User: The target is a GIY-YIG nuclease family protein from Veillonella: MHYIYLVRCSDDSLYCGWTTDLKRRIDAHNGHIPGGAKYTRGRRPVTLVYAESFHQKQEAQRREYAIKRMTKTKKLRLIKGAK

The starting binder is: GSSAEEKRAARVKKRLTKMFDKLQDKQSALPKKFFKLVDKYEAATGGKEKKKLKKKMKKVDKKQNKVDAKADRLQAAAETGDLDLTEKVLAELQ

This is the structural model for those sequences.
């Protein structure tokens, strides 16, 4: 299973990524295991606020591409709409 | 001793961070390149141009798979805590 996700960072910014393991990836972002991202290293702790699952990697990456092009306001609407 | 092991672990951690950053930059850039090519493919009207674009898309997809595999291999090695294995993988990914 492939996921795209948004995390909320300590400075209230949003970071979008792709992973096959949400828990493991969030732990990496927070520095509990290796493999975090440059953007989130200075903005810990981060909290998972949105995720979508896909059967295929390319579907997840297409969605990630679309989400990364969104404004913060549109990303926030996406998060609220998922409730 | 323990101090020497801590210093080695700190150096490996620094190398890991640099390599993960390098791989993640590619992991961010390659899907963007791929979907820009998809946009061009869908807009193209000539069969020769579509065939050329599809070949470029396949090449980028293959590179994405290689970069993802490298990142997975590095992550797996790093999580073992085995500094010898991790340094070996880091050297191979240079």
């Amino acid at each position: 299973m492939h996921y795209i996700y948004l995390v909320r960072c300590s400075d209230d910014s949003l970071y979008c990524g792709w992973t096959t393991d949400l828990k493991r990836r969030i732990d990496a972002h927070n520095g509990h295991i290796p493999g975090g991202a440059k953007y989130t290293r200075g903005r810990r702790p981060v909290t998972l606020v949105y995720a979508e699952s896909f059967h295929q990697k390319q579907e997840a990456q297409r969605r990630e591409y679309a989400i990364k092009r969104m404004t913060k306001t549109k990303k926030l609407r996406l998060i609220k709409g998922a409730k | 001793g323990s101090s020497a092991e801590e210093k080695r672990a700190a150096r490996v951690k620094k190398r890991l961070t640099k390599m993960f950053d390098k791989l993640q930059d590619k992991q961010s850039a390659l899907p963007k390149k791929f979907f820009k090519l998809v946009d061009k493919y869908e807009a193209a009207t000539g069969g020769k141009e579509k065939k050329k674009l599809k070949k470029k898309m396949k090449k980028v997809d293959k590179k994405q798979n290689k970069v993802d595999a490298k990142a997975d291999r590095l992550q797996a090695a790093a999580e073992t805590g085995d500094l010898d294995l991790t340094e070996k993988v880091l050297a191979e990914l240079q």

Advisor: All structures and binding outcomes here are computed predictions, not measurements.

User: In the first round, what happens with threonine in place of the binder's Ser28 and asparagine in place of Phe34?

Advisor: The pair is predicted to be neutral, so the baseline stays. In the binder's first helix, Ser28 grazes the target's Lys68 and Phe34 rests against its Gln58. Neither replacement keeps a steady contact, suggesting that these contacts contribute little here.

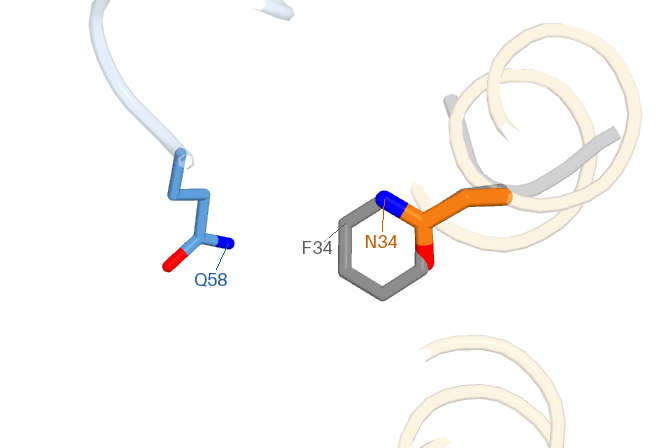
Asparagine in place of Phe34 near the target's Gln58, with the old side chain gray, the new one orange and target residues blue. In every panel, a dashed line is a polar contact in that particular model; the discussion ignores those that don't recur across predictions.

User: What about lysine in place of Ala29 and valine in place of Phe35?

Advisor: This is expected to hurt, and the baseline stands. Position 29 has no lasting target contact either way. The Phe35 ring lies against the target's helical Gln61, Arg62 and Tyr65, whereas the smaller valine reaches only Tyr65. Lost packing is a plausible cause, though the lysine may contribute.

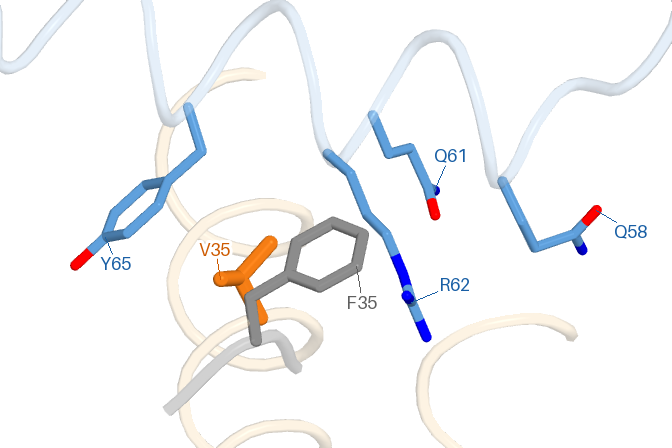
Valine in place of Phe35, with the target's Gln58, Gln61, Arg62 and Tyr65.

User: Lysine in place of Asp21, and tyrosine in place of Asp39?

Advisor: They are predicted to be strongly deleterious and are dropped. No reliable bound arrangement emerges, so the new contacts are unknown. Asp21 packs against the target's Lys38 and forms a salt bridge with its Arg41, both of which could repel a lysine. Asp39 only brushes the target's Tyr65.

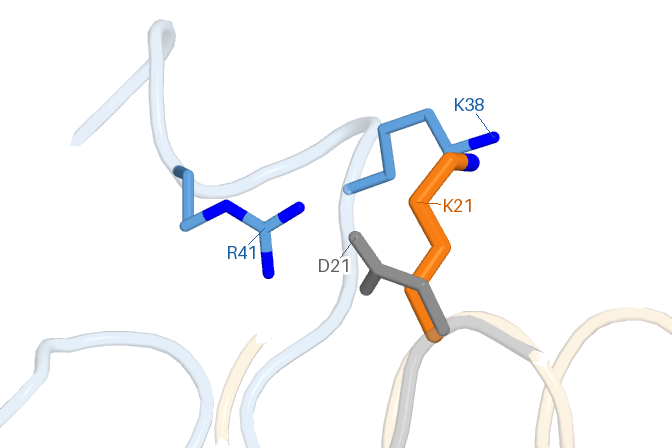
Lysine in place of Asp21, overlaid on the earlier pose, with the target's Lys38 and Arg41.

User: And glutamate in place of Asp21, with glutamine in place of Phe35?

Advisor: This is predicted to impair binding severely, leaving the pose uncertain and the baseline unchanged. Glutamate keeps the charge but lengthens the side chain, while glutamine gives up the aromatic surface facing the target's helix. Either could be responsible.

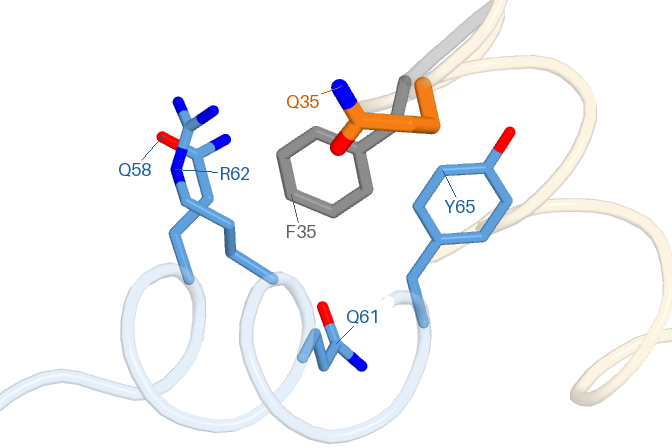
Glutamine in place of Phe35, overlaid on the earlier pose, with the target's Gln58, Gln61, Arg62 and Tyr65.

User: Tyrosine in place of Phe20, and phenylalanine in place of Asp39?

Advisor: These are expected to hurt badly, again without a trustworthy pose, and are discarded. Phe20 sits against Pro34 and Gly35 in a target loop, where an added hydroxyl may fit poorly. Both aromatic replacements of Asp39 accompany large losses, so bulk there is also suspect.

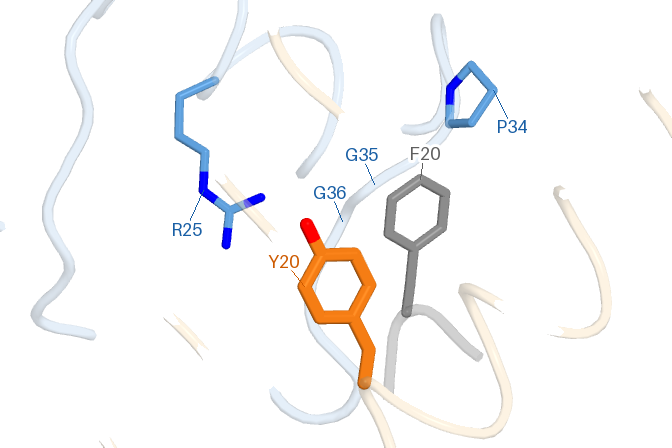
Tyrosine in place of Phe20, with the target's Arg25, Pro34, Gly35 and Gly36.

User: How about alanine in place of Leu16 and glutamate in place of Met57?

Advisor: The combination is predicted to be deleterious and is not kept. Neither position, in the first and second helices respectively, steadily touches the target before or after. The contacts don't explain the loss, though removing hydrophobic side chains might loosen the binder's fold.

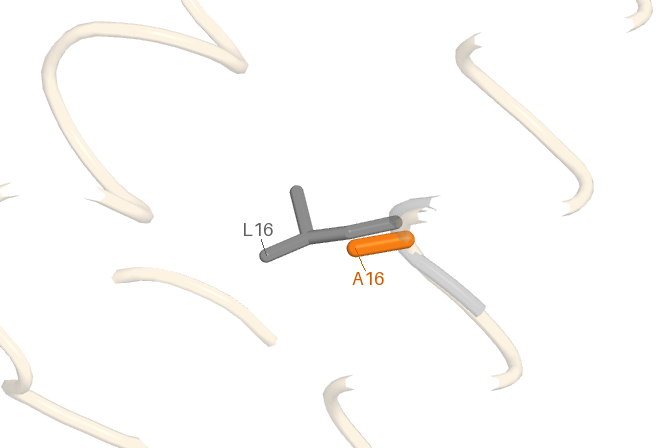
Alanine in place of Leu16, with no target residue near enough to draw.

User: Valine in place of Lys32?

Advisor: It is predicted to improve binding and enters the baseline. Both side chains pack against the target's Tyr65, and the binder's Asp21 actually loses its packing on the target's Lys38, so the contacts offer no clear explanation. Shedding a positive charge near a basic surface may help.

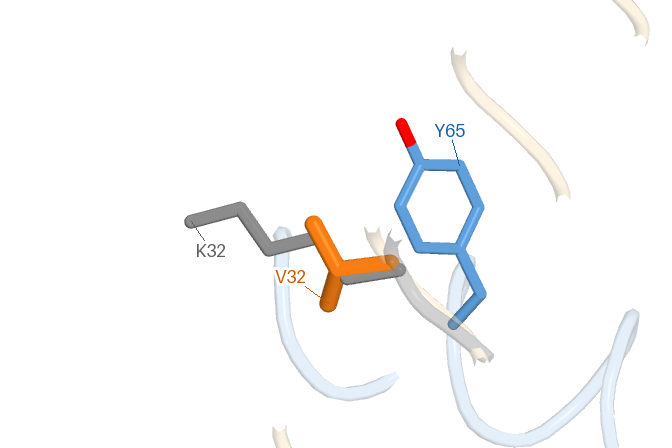
Valine in place of Lys32, beside the target's Tyr65.

User: Glutamate in place of Gln24, and methionine in place of Gln75?

Advisor: The pair is expected to hurt, so it is left out. Gln24 hydrogen-bonds to the target's backbone at Gly35 and Gly36, and Gln75 does so at Pro34. Glutamate instead engages the target's Tyr15, Arg25 and Ala37, while methionine merely packs on Pro34. Even a new salt bridge to Arg25 apparently cannot replace the amides' hold on the loop.

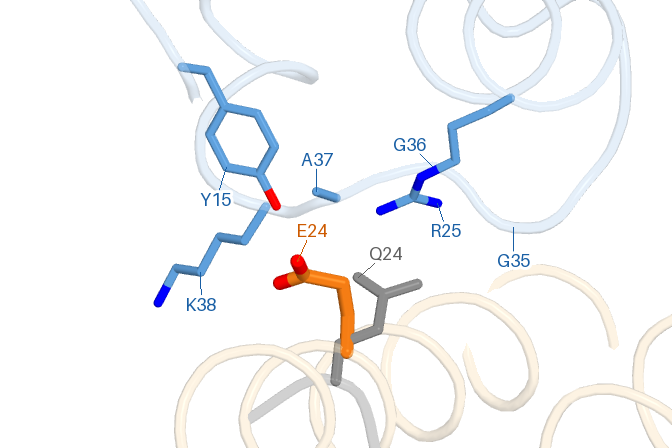
Glutamate in place of Gln24, with the target's Tyr15, Arg25 and Gly35 through Lys38.

User: Valine in place of Phe34, and arginine in place of Phe35?

Advisor: This is predicted to be highly deleterious, with no dependable pose, and the baseline holds. It removes both rings from the target's helix around Gln58 to Tyr65, and may put a positive charge near its Arg62.

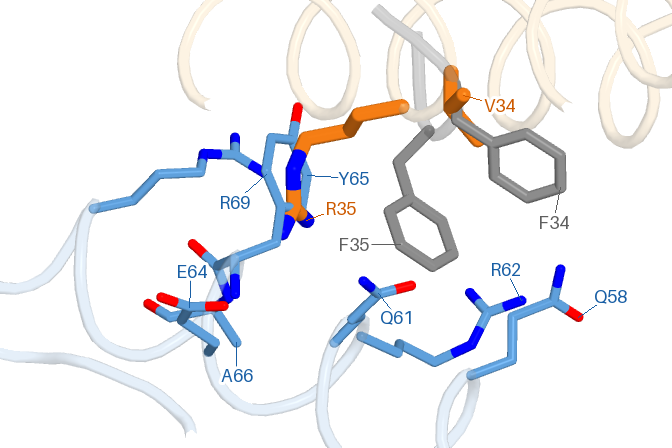
Valine in place of Phe34 and arginine in place of Phe35, overlaid on the earlier pose, with target residues including Gln58, Arg62 and Tyr65.

User: Serine in place of Val32, and leucine in place of Phe35?

Advisor: They are predicted to impair binding greatly and are set aside. The new pose is uncertain, but both original residues lean on the target's Tyr65. Small, polar serine and nonaromatic leucine may cover that ring too poorly.

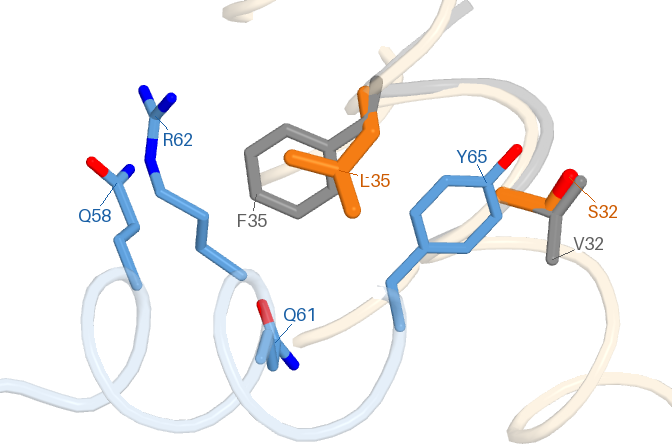
Serine in place of Val32 and leucine in place of Phe35, with the target's Gln58, Gln61, Arg62 and Tyr65.

User: Alanine in place of Ser28, and arginine in place of Lys36?

Advisor: These are predicted to be neutral, leaving the baseline as it is. Alanine loses a faint touch on the target's Lys68, and arginine skims its Tyr65 just as lysine does. Both positions seem peripheral.

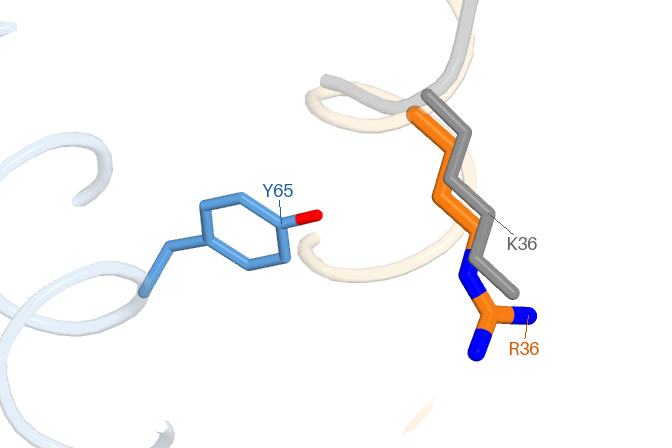
Arginine in place of Lys36, near the target's Tyr65.

User: Leucine in place of Asp61, and aspartate in place of Ala76?

Advisor: Together they are expected to help, and both join the baseline. On the second helix, leucine packs against the target's Gln58, which Asp61 hardly reaches. Asp76 forms a salt bridge with the target's Arg24, where alanine has no steady contact. The binder's Glu79 also gains packing on the target's Ile33. Better packing and charge pairing could both contribute.

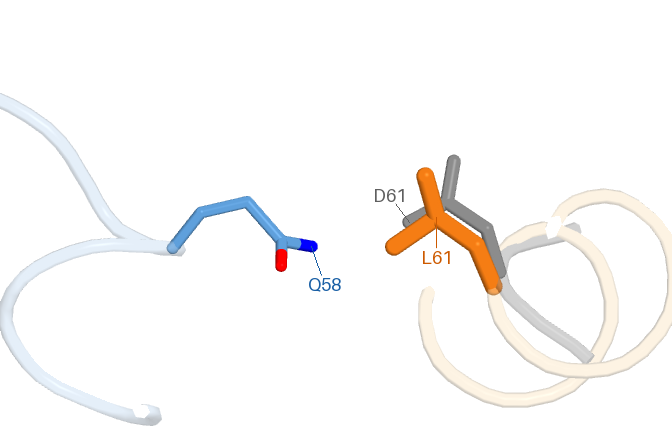
Leucine in place of Asp61, beside the target's Gln58.

User: Tyrosine in place of Phe35, and arginine in place of Glu79?

Advisor: This is expected to hurt considerably and is not adopted. Tyrosine keeps the target's Arg62 and Tyr65 but loses its Gln61. Arg79 turns a salt bridge with the target's Arg24 into a meeting of like charges, and the bridge from the binder's Asp76 disappears too. Repulsion is a likely contributor.

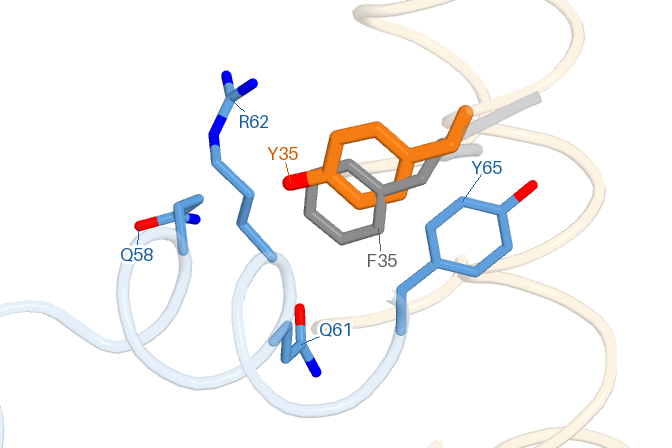
Tyrosine in place of Phe35, with the target's Gln58, Gln61, Arg62 and Tyr65.

User: Tyrosine in place of Phe34?

Advisor: It is predicted to be neutral, so phenylalanine stays. Packing on the target's Gln58 fades to a light touch, again suggesting that this contact is dispensable.

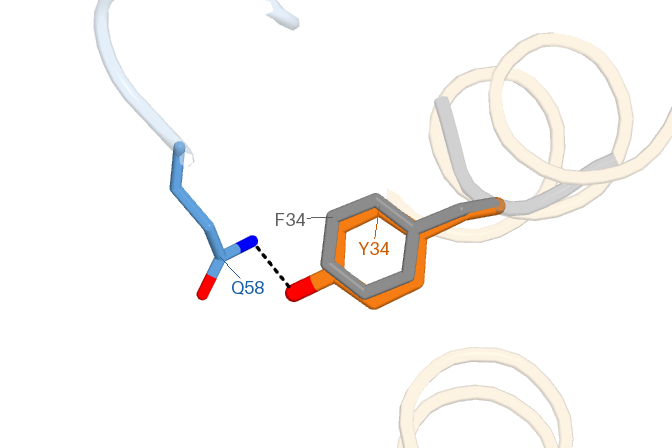
Tyrosine in place of Phe34, near the target's Gln58.

User: Glycine in place of Pro31?

Advisor: That mutation is predicted to be strongly deleterious and is rejected. Proline only grazes the target's Gln61, and glycine makes no steady contact. Yet the binder's Gln24, Val32 and Phe35 lose contacts with the target's Gly35, Tyr65 and Arg62, respectively. Glycine's flexibility may unsettle the first helix.

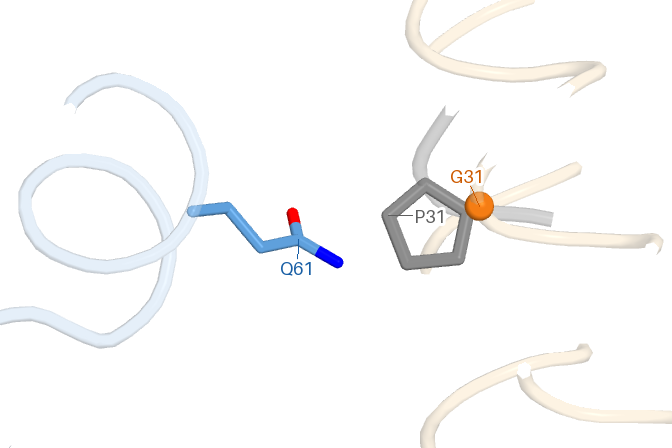
Glycine in place of Pro31, near the target's Gln61.

User: Leucine in place of Ala78, and glutamine in place of Glu79?

Advisor: These are predicted to impair binding sharply, so the baseline remains. Leucine packs on the target's Pro34 as alanine does, but neutral glutamine loses the salt bridge to its Arg24 and the packing on its Ile33. The binder's Gln75 also releases the loop backbone. Lost charge, crowding or both may be responsible.

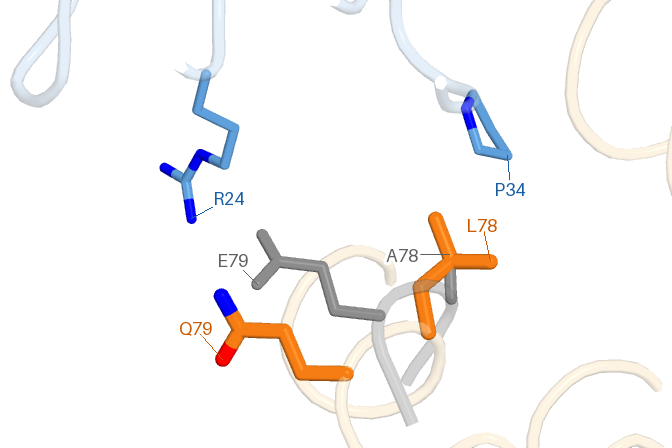
Leucine in place of Ala78 and glutamine in place of Glu79, with the old binder overlaid on the new pose, beside the target's Arg24 and Pro34.

User: Lysine in place of Pro31, and glutamate in place of Met57?

Advisor: The pair is predicted to be beneficial and makes the new baseline. Lys31 goes beyond proline's faint contact, packing on the target's Gln61 and Glu64 and forming a salt bridge with the latter, despite nearby Lys68. Glu57 now hydrogen-bonds to the target's Gln58 and pairs with its Arg62. The binder's Phe34 and Val38 gain packing on Arg62, while Phe35 shifts toward the target's Glu64 and Lys68, and Val32 leaves its Tyr65. Glu57 makes no such contacts when paired with Ala16, so its role seems to depend on its surroundings.

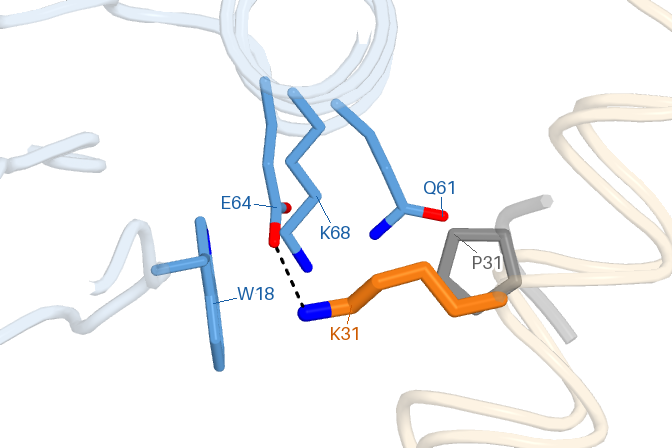
Lysine in place of Pro31, with the target's Trp18, Gln61, Glu64 and Lys68.

User: Leucine in place of Asp21, and aspartate in place of Phe35?

Advisor: This is expected to hurt and is not carried forward. Leucine cannot form the salt bridge to the target's Arg41, and the binder's Asp25 loses its bridge to the target's Lys38. Asp35 retains only Tyr65 from the ring's target contacts. Both charge pairing and packing appear to suffer.

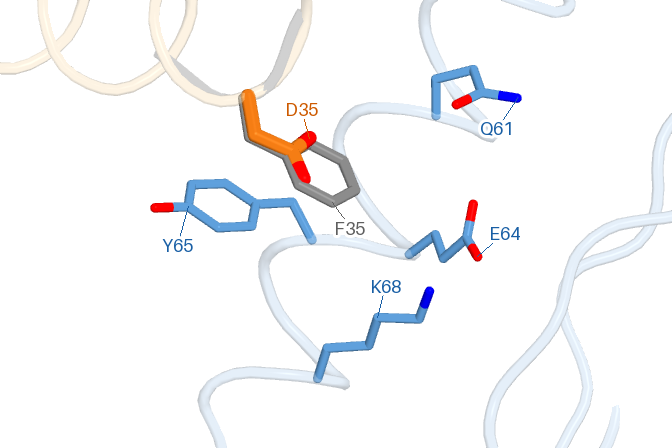
Aspartate in place of Phe35, with the target's Gln61, Glu64, Tyr65 and Lys68.

User: Leucine in place of Glu57?

Advisor: It is predicted to impair binding severely, so glutamate stays. Leucine loses the polar links to the target's Gln58 and Arg62, and the binder's Phe34 and Val38 lose packing on Arg62. In this baseline, the glutamate probably helps hold that arginine in position.

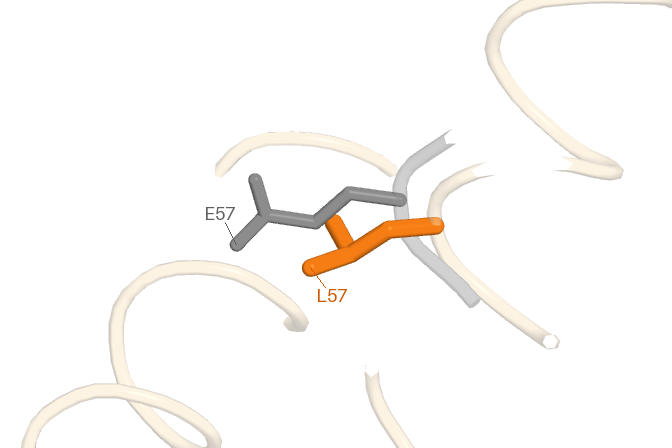
Leucine in place of Glu57, with the old binder overlaid on the new pose and no target residue close enough to draw.

User: Which design is best overall, and what does this target want?

Advisor: The best carries Lys31, Val32, Glu57, Leu61 and Asp76. It has a confidently modelled interface and is predicted to bind far better than the start: GSSAEEKRAARVKKRLTKMFDKLQDKQSALKVKFFKLVDKYEAATGGKEKKKLKKKEKKVLKKQNKVDAKADRLQDAAETGDLDLTEKVLAELQ

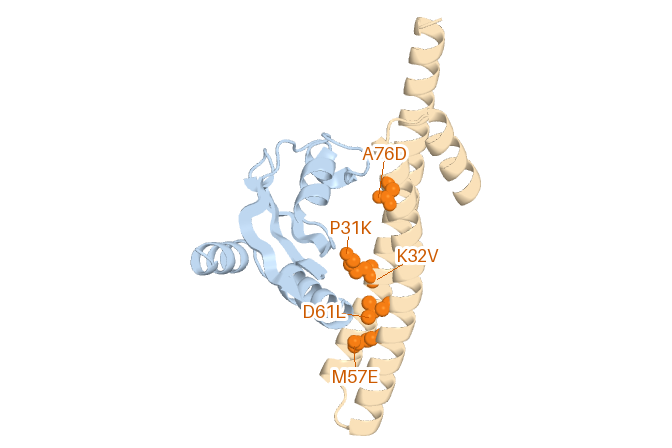
The final complex, with the target pale blue, the binder pale orange and side chains that differ from the start as orange spheres.

The predictions favor acidic binder residues facing the target's basic ones: Asp21 at Arg41, Asp25 at Lys38, Glu57 at Arg62, Asp68 at Lys57, Asp39 and Glu42 at Arg69, and Asp76 and Glu79 at Arg24. Lys31 supplies the reverse pairing with the target's Glu64.

Along the target's loop, they favor the binder's Gln24 and Gln75 for backbone hydrogen bonds, with Phe20 and a small Ala78 against Pro34. Along the target's helix, they favor Phe35 and Leu61 for packing, and valine over lysine at binder position 32. Every replacement of Phe35 accompanies a predicted loss, though always alongside another mutation.

Binder positions 28, 34 and 36 appear more tolerant. The predictions argue against glycine at 31, aromatic bulk at 39, and removing or reversing the negative charges at 21, 57 and 79.